Q: The target is an anti-sigma factor antagonist from Streptomycetaceae: MFSVEVRQEERGTVLVLRGELDFDSAVQLDEAGHRGPGAAASGPVVVDLAALTFCDSSGISALLRLYRDLSAQGRALRLAAVPPTVRRLFTLTGLDQIFTVHADVHEALAAAPAGPDTAPGAGAPAPQNRKESA

The starting binder is a nanobody (VHH): QVQLQESGGGLVQPGGSLRLSCAASGFTDDDLSMSWVRQAPGEGREWVSYILRIIDKTYYARSVKGRFTIARDNVKNTLYLLMDSLKSDDTAVYYCARNTLRVGRGILVSHWGQGTQVTVSS

Folding the sequences together gives this model.
Amino acid sequence: MFSVEVRQEERGTVLVLRGELDFDSAVQLDEAGHRGPGAAASGPVVVDLAALTFCDSSGISALLRLYRDLSAQGRALRLAAVPPTVRRLFTLTGLDQIFTVHADVHEALAAAPAGPDTAPGAGAPAPQNRKESA
Amino acid sequence: QVQLQESGGGLVQPGGSLRLSCAASGFTDDDLSMSWVRQAPGEGREWVSYILRIIDKTYYARSVKGRFTIARDNVKNTLYLLMDSLKSDDTAVYYCARNTLRVGRGILVSHWGQGTQVTVSS
């Protein structure tokens, strides 16, 4: 069970995610990202992850598509209340160099614009081998 | 069916350049990224470079940063590694890899190519 709630705030747009962001639900985030911010809205888009209970590669890919689409519009994407297991995935994949993460939505809406230039860290960790193969 | 086929390796003198190619077919929703990994004789595998598929964000190991460039051609479904200023320490078999995420395990390679040999020798 997955949902995206769109809230228009004075300082930006908030997408509240609930449940599991995975292969089956990623399209709902894609759709909300296109409709939710709207043409009249300005300011950052904040994704509230406090109620997210699961995220996999498909979920990460959906967040990256949202980031890409908003960047094309000149809008920032900020993440709020990222669960610890998801935050670890961001560090391992280098996504912490892409996503601006805040403790909660209030901080994310209040933050000054992130600088356009980010010094990347050491990069992604080495891939781990799986036993199974085609 | 996922297939990865590397090419472009060979023998080159120090300071020389090579371009490796990896022909890839098939993408799934589990695919987060692609990478180049190398293995020198008698050593474990060392990641070299990594690219996030959706936004083409690139990352490099410190040992190759500034000398190597990873790039992707979406039309041809081909991953490249442009290697400049090659050193003897770069001698290795270079593998193309597709990566996925596993919660609790991090980045895992879902598919490996067969590898292409790069030898840097005077």
């Amino acid at each position: 069970m997955f949902s995206v709630e769109v809230r228009q705030e004075e300082r930006g747009t908030v997408l509240v995610l609930r449940g599991e962001l995975d292969f089956d639900s990623a399209v709902q985030l894609d759709e909300a990202g296109h409709r939710g911010p709207g043409a009249a809205a300005s300011g950052p888009v904040v994704v509230d992850l406090a109620a997210l209970t699961f995220c996999d590669s498909s979920g990460i890919s959906a967040l990256l598509r949202l980031y890409r689409d908003l960047s094309a519009q000149g809008r920032a994407l900020r993440l709020a209340a990222v669960p610890p297991t998801v935050r670890r995935l961001f560090t391992l994949t280098g996504l912490d160099q892409i996503f601006t993460v805040h403790a909660d939505v209030h901080e994310a809406l209040a933050a000054a614009p992130a600088g356009p230039d980010t010094a990347p860290g050491a990069g992604a960790p080495a891939p781990q081998n799986r036993k199974e193969s085609a | 069916q996922v297939q990865l086929q590397e090419s472009g390796g060979g023998l080159v003198q120090p300071g020389g350049s090579l371009r490796l190619s990896c022909a890839a077919s098939g993408f799934t929703d589990d695919d987060l990224s692609m990478s180049w990994v190398r293995q020198a004789p008698g050593e474990g595998r060392e990641w070299v470079s990594y690219i996030l598929r959706i936004i083409d964000k690139t990352y490099y190991a410190r040992s190759v940063k500034g000398r190597f460039t990873i790039a992707r051609d979406n039309v041809k479904n081909t991953l490249y590694l442009l290697m400049d200023s090659l050193k003897s320490d770069d001698t290795a078999v270079y593998y193309c890899a597709r990566n996925t995420l596993r919660v609790g395990r991090g980045i895992l390679v879902s598919h490996w190519g067969q590898g292409t040999q790069v030898t840097v020798s005077s």

How does it sit on the target?

A: Every structure and binding effect described here is a computational prediction, with nothing measured in a laboratory. Residues are numbered sequentially along each chain, not by an antibody scheme.

The interface is largely hydrophobic. In the binder's CDR2, Ile54 lies against target Ser61, Leu64, Arg65 and Arg68, Ile55 against Leu64, Tyr67 and Ile98, and Lys57 against Ile98. Binder Tyr59 hydrogen-bonds to the backbone of target Gly94. In CDR3, Leu101 meets target Ser57, Leu89 and Thr93, Val103 meets Phe54, and Ile107 meets Leu92 and Thr93. Leu32 in CDR1 touches target Ile60, and framework Trp47 touches target Ala124.

Q: What does p.Ser35Thr do?

A: Ser35, in CDR1, has no steady contact with the target. The variant underperforms in silico and has no reliable bound pose. This position may have little room for a larger side chain.

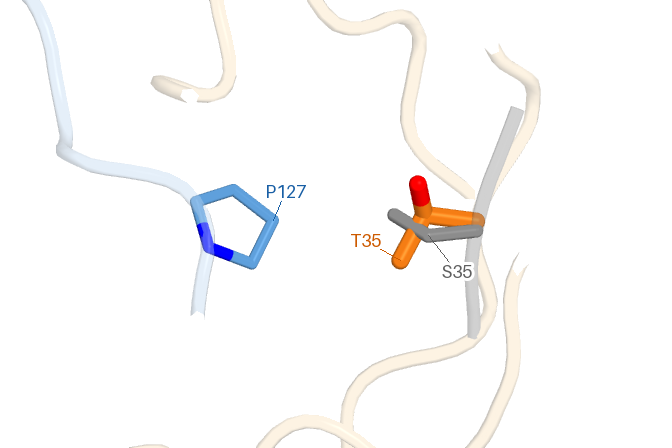
The p.Ser35Thr substitution on the earlier pose near target Pro127, with the old side chain gray, the new one orange and the target blue. Dashes in these pictures mark polar contacts in a single prediction; the text follows the consensus of the predictions, so the two can differ.

Q: And p.Arg105Lys?

A: Arg105, in CDR3, makes no lasting target contact. Predicted binding is essentially unchanged, so the starting design stays. Lysine also finds no steady partner and keeps the positive charge, which probably explains the tie.

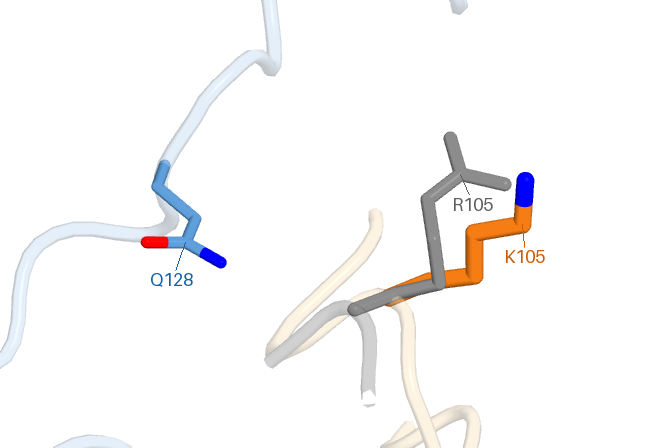
The p.Arg105Lys substitution with target Gln128.

Q: How does p.Asp29Leu fare?

A: Asp29, in CDR1, does not consistently touch the target. The substitution is expected to hurt, and the binder can no longer be placed confidently. The contacts do not explain why.

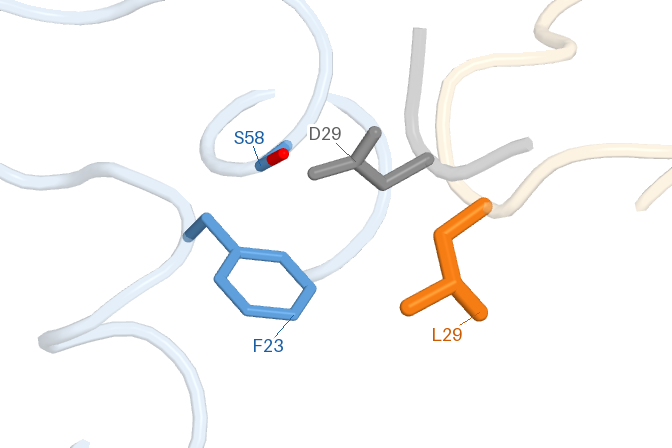
The p.Asp29Leu substitution with target Phe23 and Ser58.

Q: What about p.Arg102Trp?

A: Arg102, in CDR3, has no stable partner on the target. This variant is predicted to bind far more weakly, with no dependable pose. Losing a flexible, charged side chain may change how the loop sits between its contact residues, Leu101 and Val103.

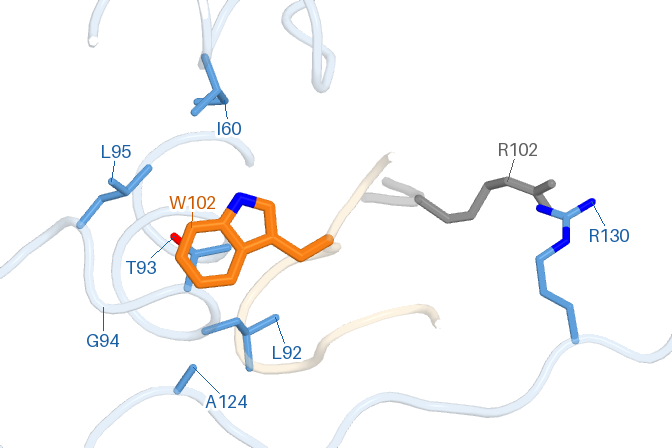
The p.Arg102Trp substitution on the earlier pose, with target Ile60, Leu92, Thr93 and Leu95.

Q: And p.Arg102Ile together with p.Val109Trp?

A: Neither original CDR3 residue steadily engages the target. The modelled interface deteriorates, and the pose becomes uncertain. That fits a preference for arginine over hydrophobic residues at 102, although the new tryptophan could also be responsible.

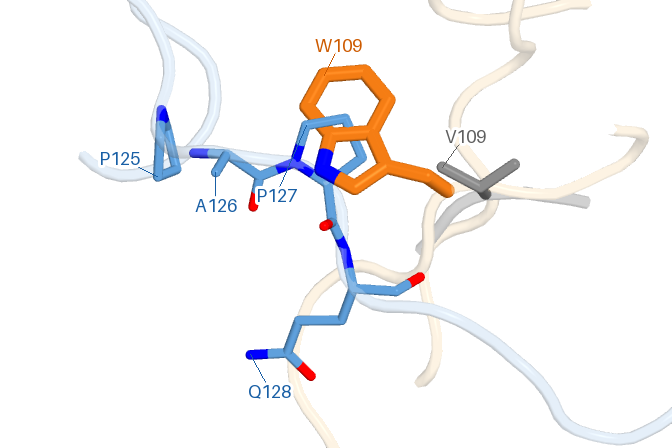
The p.Val109Trp substitution on the earlier pose, with target Pro125 through Gln128.

Q: What happens with p.Ser35Leu?

A: This is again the binder serine without a steady contact. The variant underperforms badly in silico and lacks a convincing pose. Leucine is larger than threonine and fares worse, which suggests crowding within the nanobody.

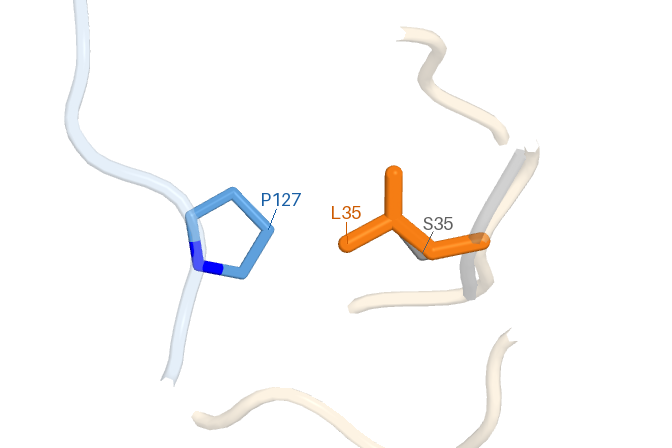
The p.Ser35Leu substitution on the earlier pose, with target Pro127.

Q: What does p.Tyr59His do?

A: Binder Tyr59 rests against target Gly94 and Gln97 and hydrogen-bonds to the Gly94 backbone. The substitution is expected to hurt severely, and no reliable pose emerges. Histidine can form hydrogen bonds, but it probably cannot reach as far as the tyrosine hydroxyl.

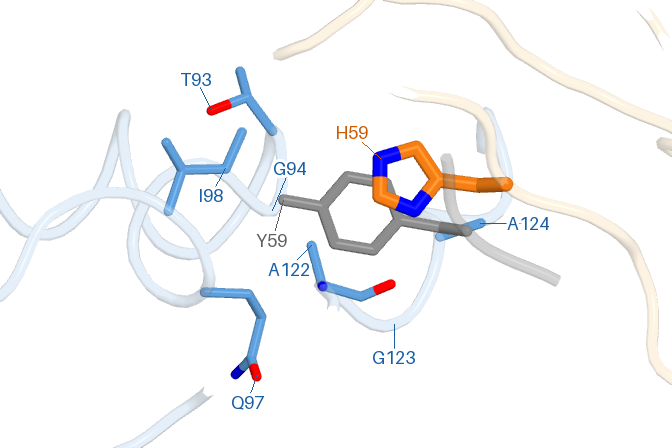
The p.Tyr59His substitution with target Thr93, Gly94, Gln97 and Ile98.

Q: How about p.Leu32Glu with p.Leu108Ile?

A: Binder Leu32 touches target Ile60, while Leu108 in CDR3 only grazes target Arg130. The modelled interface deteriorates sharply, leaving the binder's position unclear. A charge beside hydrophobic Ile60 is a plausible cause, but the two effects cannot be separated.

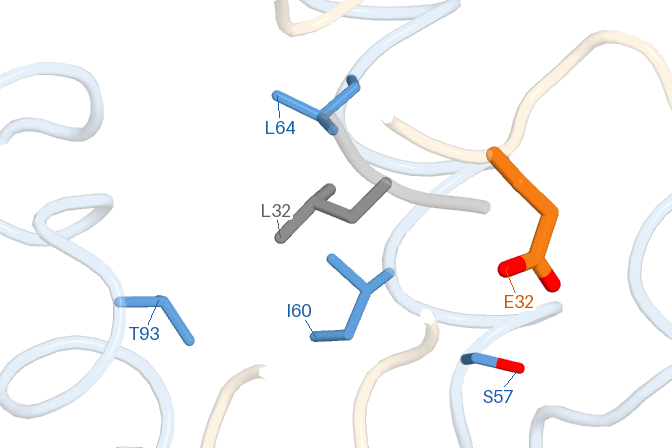
The p.Leu32Glu substitution with target Ser57, Ile60, Leu64 and Thr93.

Q: And p.Ile54Leu with p.Ile107Glu?

A: Binder Ile54 lies along the target helix at Ser61, Leu64, Arg65 and Arg68, and binder Ile107 covers target Leu92 and Thr93. The variant is predicted to bind much more weakly and cannot be placed reliably. Altered branching may fit the helix poorly, glutamate may be unwelcome beside Leu92, or both.

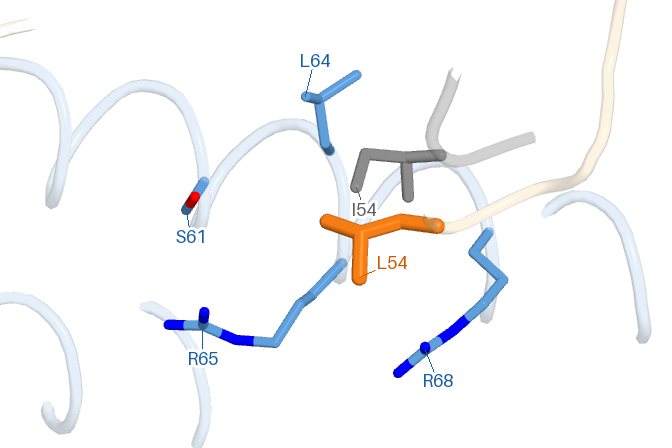
The p.Ile54Leu substitution with target Ser61, Leu64, Arg65 and Arg68.

Q: What about p.Thr100Ser with p.Leu101Val?

A: In CDR3, Thr100 brushes target Ser57, and Leu101 contacts target Ser57, Leu89 and Thr93. This variant outperforms the start in silico and becomes the best design so far, so both substitutions carry forward.

Ser100 still only brushes Ser57. Val101 keeps the contacts with Ser57 and Thr93, and its backbone now hydrogen-bonds with Ser57, including to that residue's backbone. Binder Arg102 settles against target Phe54 and Asp56, and binder Val103 gains a backbone-to-backbone hydrogen bond with target Cys55. The smaller side chains may let the two backbones approach, though neither substitution can be credited alone.

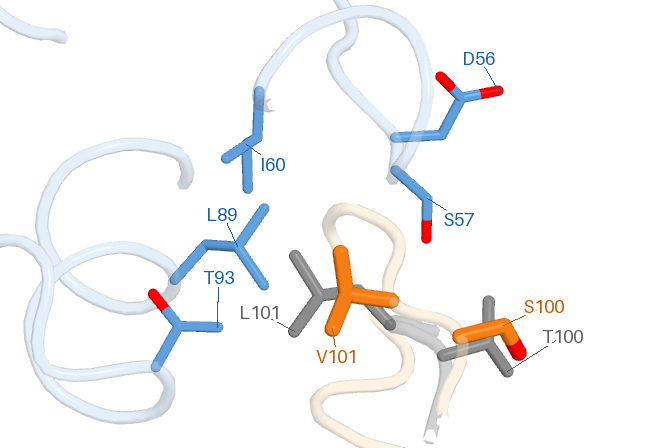
The p.Thr100Ser and p.Leu101Val substitutions with target Asp56, Ser57, Leu89 and Thr93.

Q: How does p.Tyr50Phe with p.Ser110Glu fare?

A: Tyr50 in CDR2 lightly touches target Thr93, and Ser110 in CDR3 just reaches target Glu132. The pair is expected to hurt greatly, and the pose is unresolved. The tyrosine hydroxyl may matter, or the new glutamate may repel Glu132.

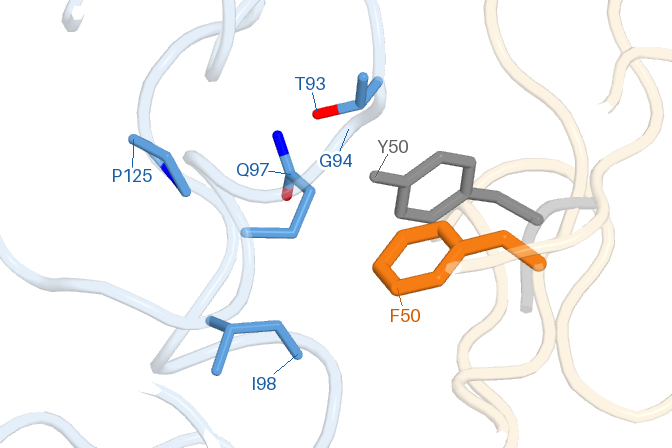
The p.Tyr50Phe substitution with target Thr93, Gly94, Gln97 and Pro125.

Q: And p.Val101Ile with p.Ile107Glu?

A: Binder Val101 hydrogen-bonds with target Ser57 and touches Thr93, as binder Ile107 also touches Thr93. The variant underperforms the best design so far by a wide margin in silico.

The pose shifts. Ile101 contacts target Ser57 and Leu89 and retains a hydrogen bond to Ser57, but loses the backbone-to-backbone one. Glu107 has no steady partner. Farther away, binder Tyr59 loses its hold on target Gly94, and binder Ile54 leaves target Arg68. Both variants containing Glu107 fare poorly, which casts suspicion on it without isolating it.

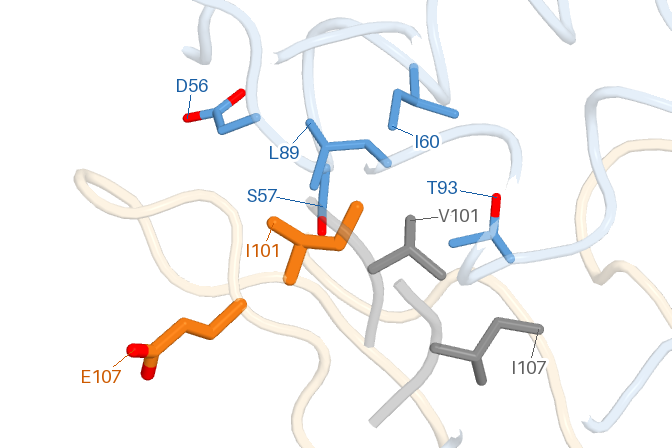
The p.Val101Ile and p.Ile107Glu substitutions, with the old binder on the new pose, near target Ser57, Leu89 and Thr93.

Q: What happens with p.Lys57Leu and p.Gly106Leu?

A: Binder Lys57 leans on target Ile98, and Gly106 in CDR3 skims target Leu89 and Leu92. The modelled interface deteriorates greatly, with no trustworthy pose. The loop may need glycine's small size or flexibility, though losing the lysine could also contribute.

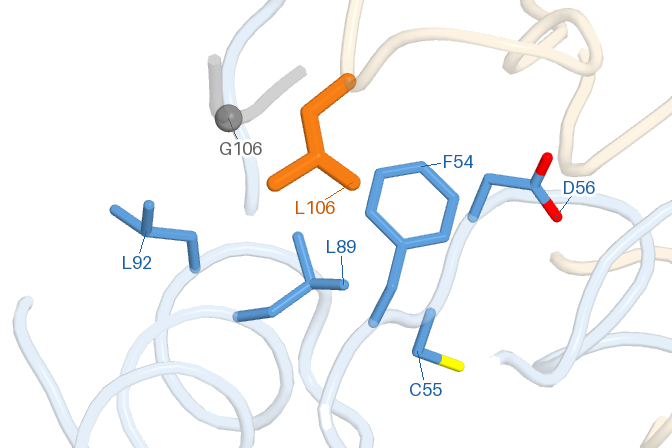
The p.Gly106Leu substitution on the earlier pose, with target Phe54, Leu89 and Leu92.

Q: What does p.Leu52Ile do?

A: Leu52, in CDR2, makes only glancing contact with target Leu64, Thr93, Leu95 and Ile98. The variant is predicted to bind more tightly, and the substitution is kept.

Ile52 sits against target Leu95. Binder Val103 gains contact with target Leu89, while binder Val101 loses Thr93 and binder Arg102 loses Asp56. Leucine and isoleucine are the same size, so branching nearer the backbone probably suits this hydrophobic patch better.

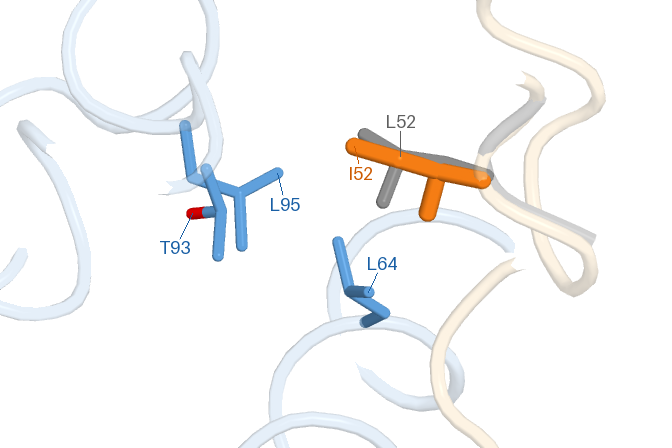
The p.Leu52Ile substitution, with the old binder on the new pose, near target Leu64, Thr93 and Leu95.

Q: How about p.Ile54Asp with p.Val101Met?

A: Binder Ile54 now contacts target Ser61, Leu64 and Arg65, while binder Val101 hydrogen-bonds with target Ser57 and touches Leu89. This variant is predicted to bind far more weakly and has no clear pose. Aspartate may be costly to bury against Leu64, and the longer methionine may disturb the backbone pairing. Either could account for the loss.

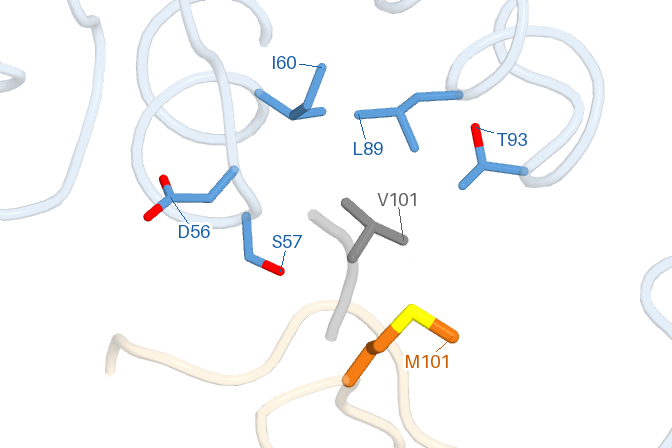
The p.Val101Met substitution on the earlier pose, with target Ser57, Ile60, Leu89 and Thr93.

Q: And p.Ser33Leu with p.Leu108Tyr?

A: In the best design so far, neither Ser33 in CDR1 nor Leu108 in CDR3 holds a steady target contact. The modelled interface improves, and both substitutions carry forward.

Leu33 reaches target Thr93, and Tyr108 lies against target Glu132. Binder Leu32 trades target Thr93 for Ser57, while binder Tyr50 now rests on Thr93 and hydrogen-bonds to its backbone. The larger side chains seem to fill unused space, but their separate contributions are unknown.

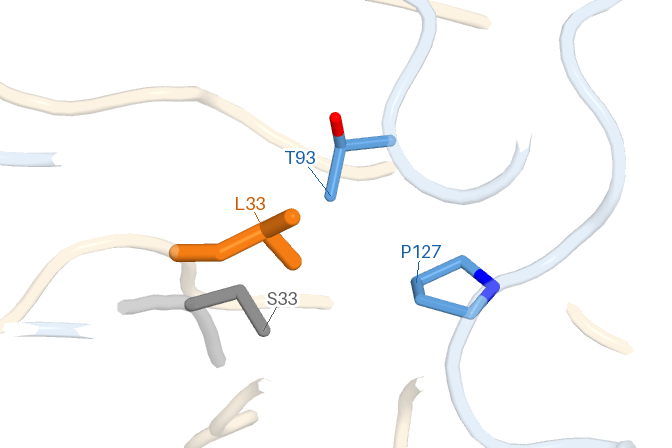
The p.Ser33Leu substitution with target Thr93 and Pro127.

Q: What about p.Lys57Tyr with p.Val101Gly?

A: Binder Lys57 touches target Ile98, and binder Val101 still engages target Ser57 and Leu89. The pair is expected to hurt substantially, and no dependable pose remains. Glycine removes the side chain and may loosen the loop, while tyrosine may fit poorly beside Ile98.

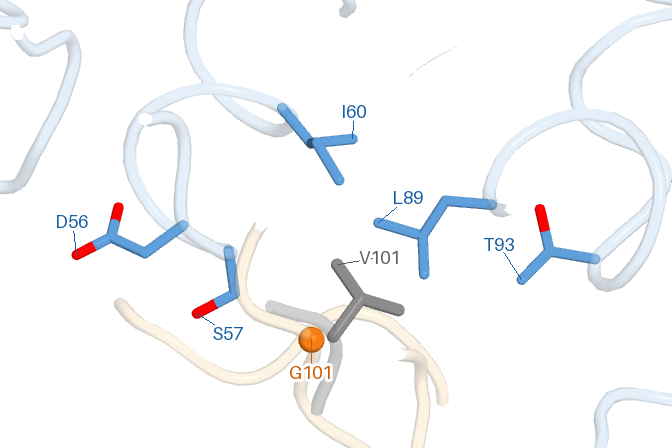
The p.Val101Gly substitution with target Ser57, Ile60, Leu89 and Thr93.

Q: Which design is best overall?

A: It combines p.Ser33Leu, p.Leu52Ile, p.Thr100Ser, p.Leu101Val and p.Leu108Tyr: QVQLQESGGGLVQPGGSLRLSCAASGFTDDDLLMSWVRQAPGEGREWVSYIIRIIDKTYYARSVKGRFTIARDNVKNTLYLLMDSLKSDDTAVYYCARNSVRVGRGIYVSHWGQGTQVTVSS

It far outperforms the start in silico, and its interface is predicted with confidence.

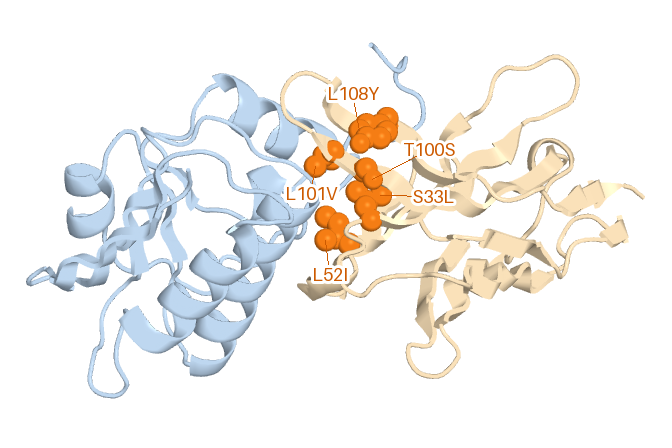
The whole final complex, with the target pale blue, the binder pale orange and the changed side chains as orange spheres.

Q: What does this target want from a binder?

A: The predictions favor well-fitted hydrophobic side chains against the target's helices. In CDR2, that means Ile52 on target Leu95, Ile54 along Ser61, Leu64, Arg65 and Arg68, and Ile55 on Leu64, Tyr67 and Ile98. In CDR1, Leu32 covers target Ser57 and Ile60, and Leu33 covers Thr93.

They also favor hydrogen bonds to the target's backbone. Binder Tyr50 and Tyr59 reach target Thr93 and Gly94, respectively, while the compact Val101 and Val103 pair their backbones with target Ser57 and Cys55. Around these, binder Arg102 lies on target Phe54 and Asp56, and Ile107 on Leu92 and Pro127. Target Glu132 meets binder Tyr108 and forms a salt bridge with binder Arg105.

In the binder, the predictions argue against enlarging Ser35, putting leucine at 29, histidine at 59 or tryptophan at 102, so even residues without a steady contact need care. With less certainty, because the substitutions come in pairs, they also disfavor acidic residues at 32, 54, 107 and 110, bulk at Gly106, and replacing Tyr50, Lys57 or Val101.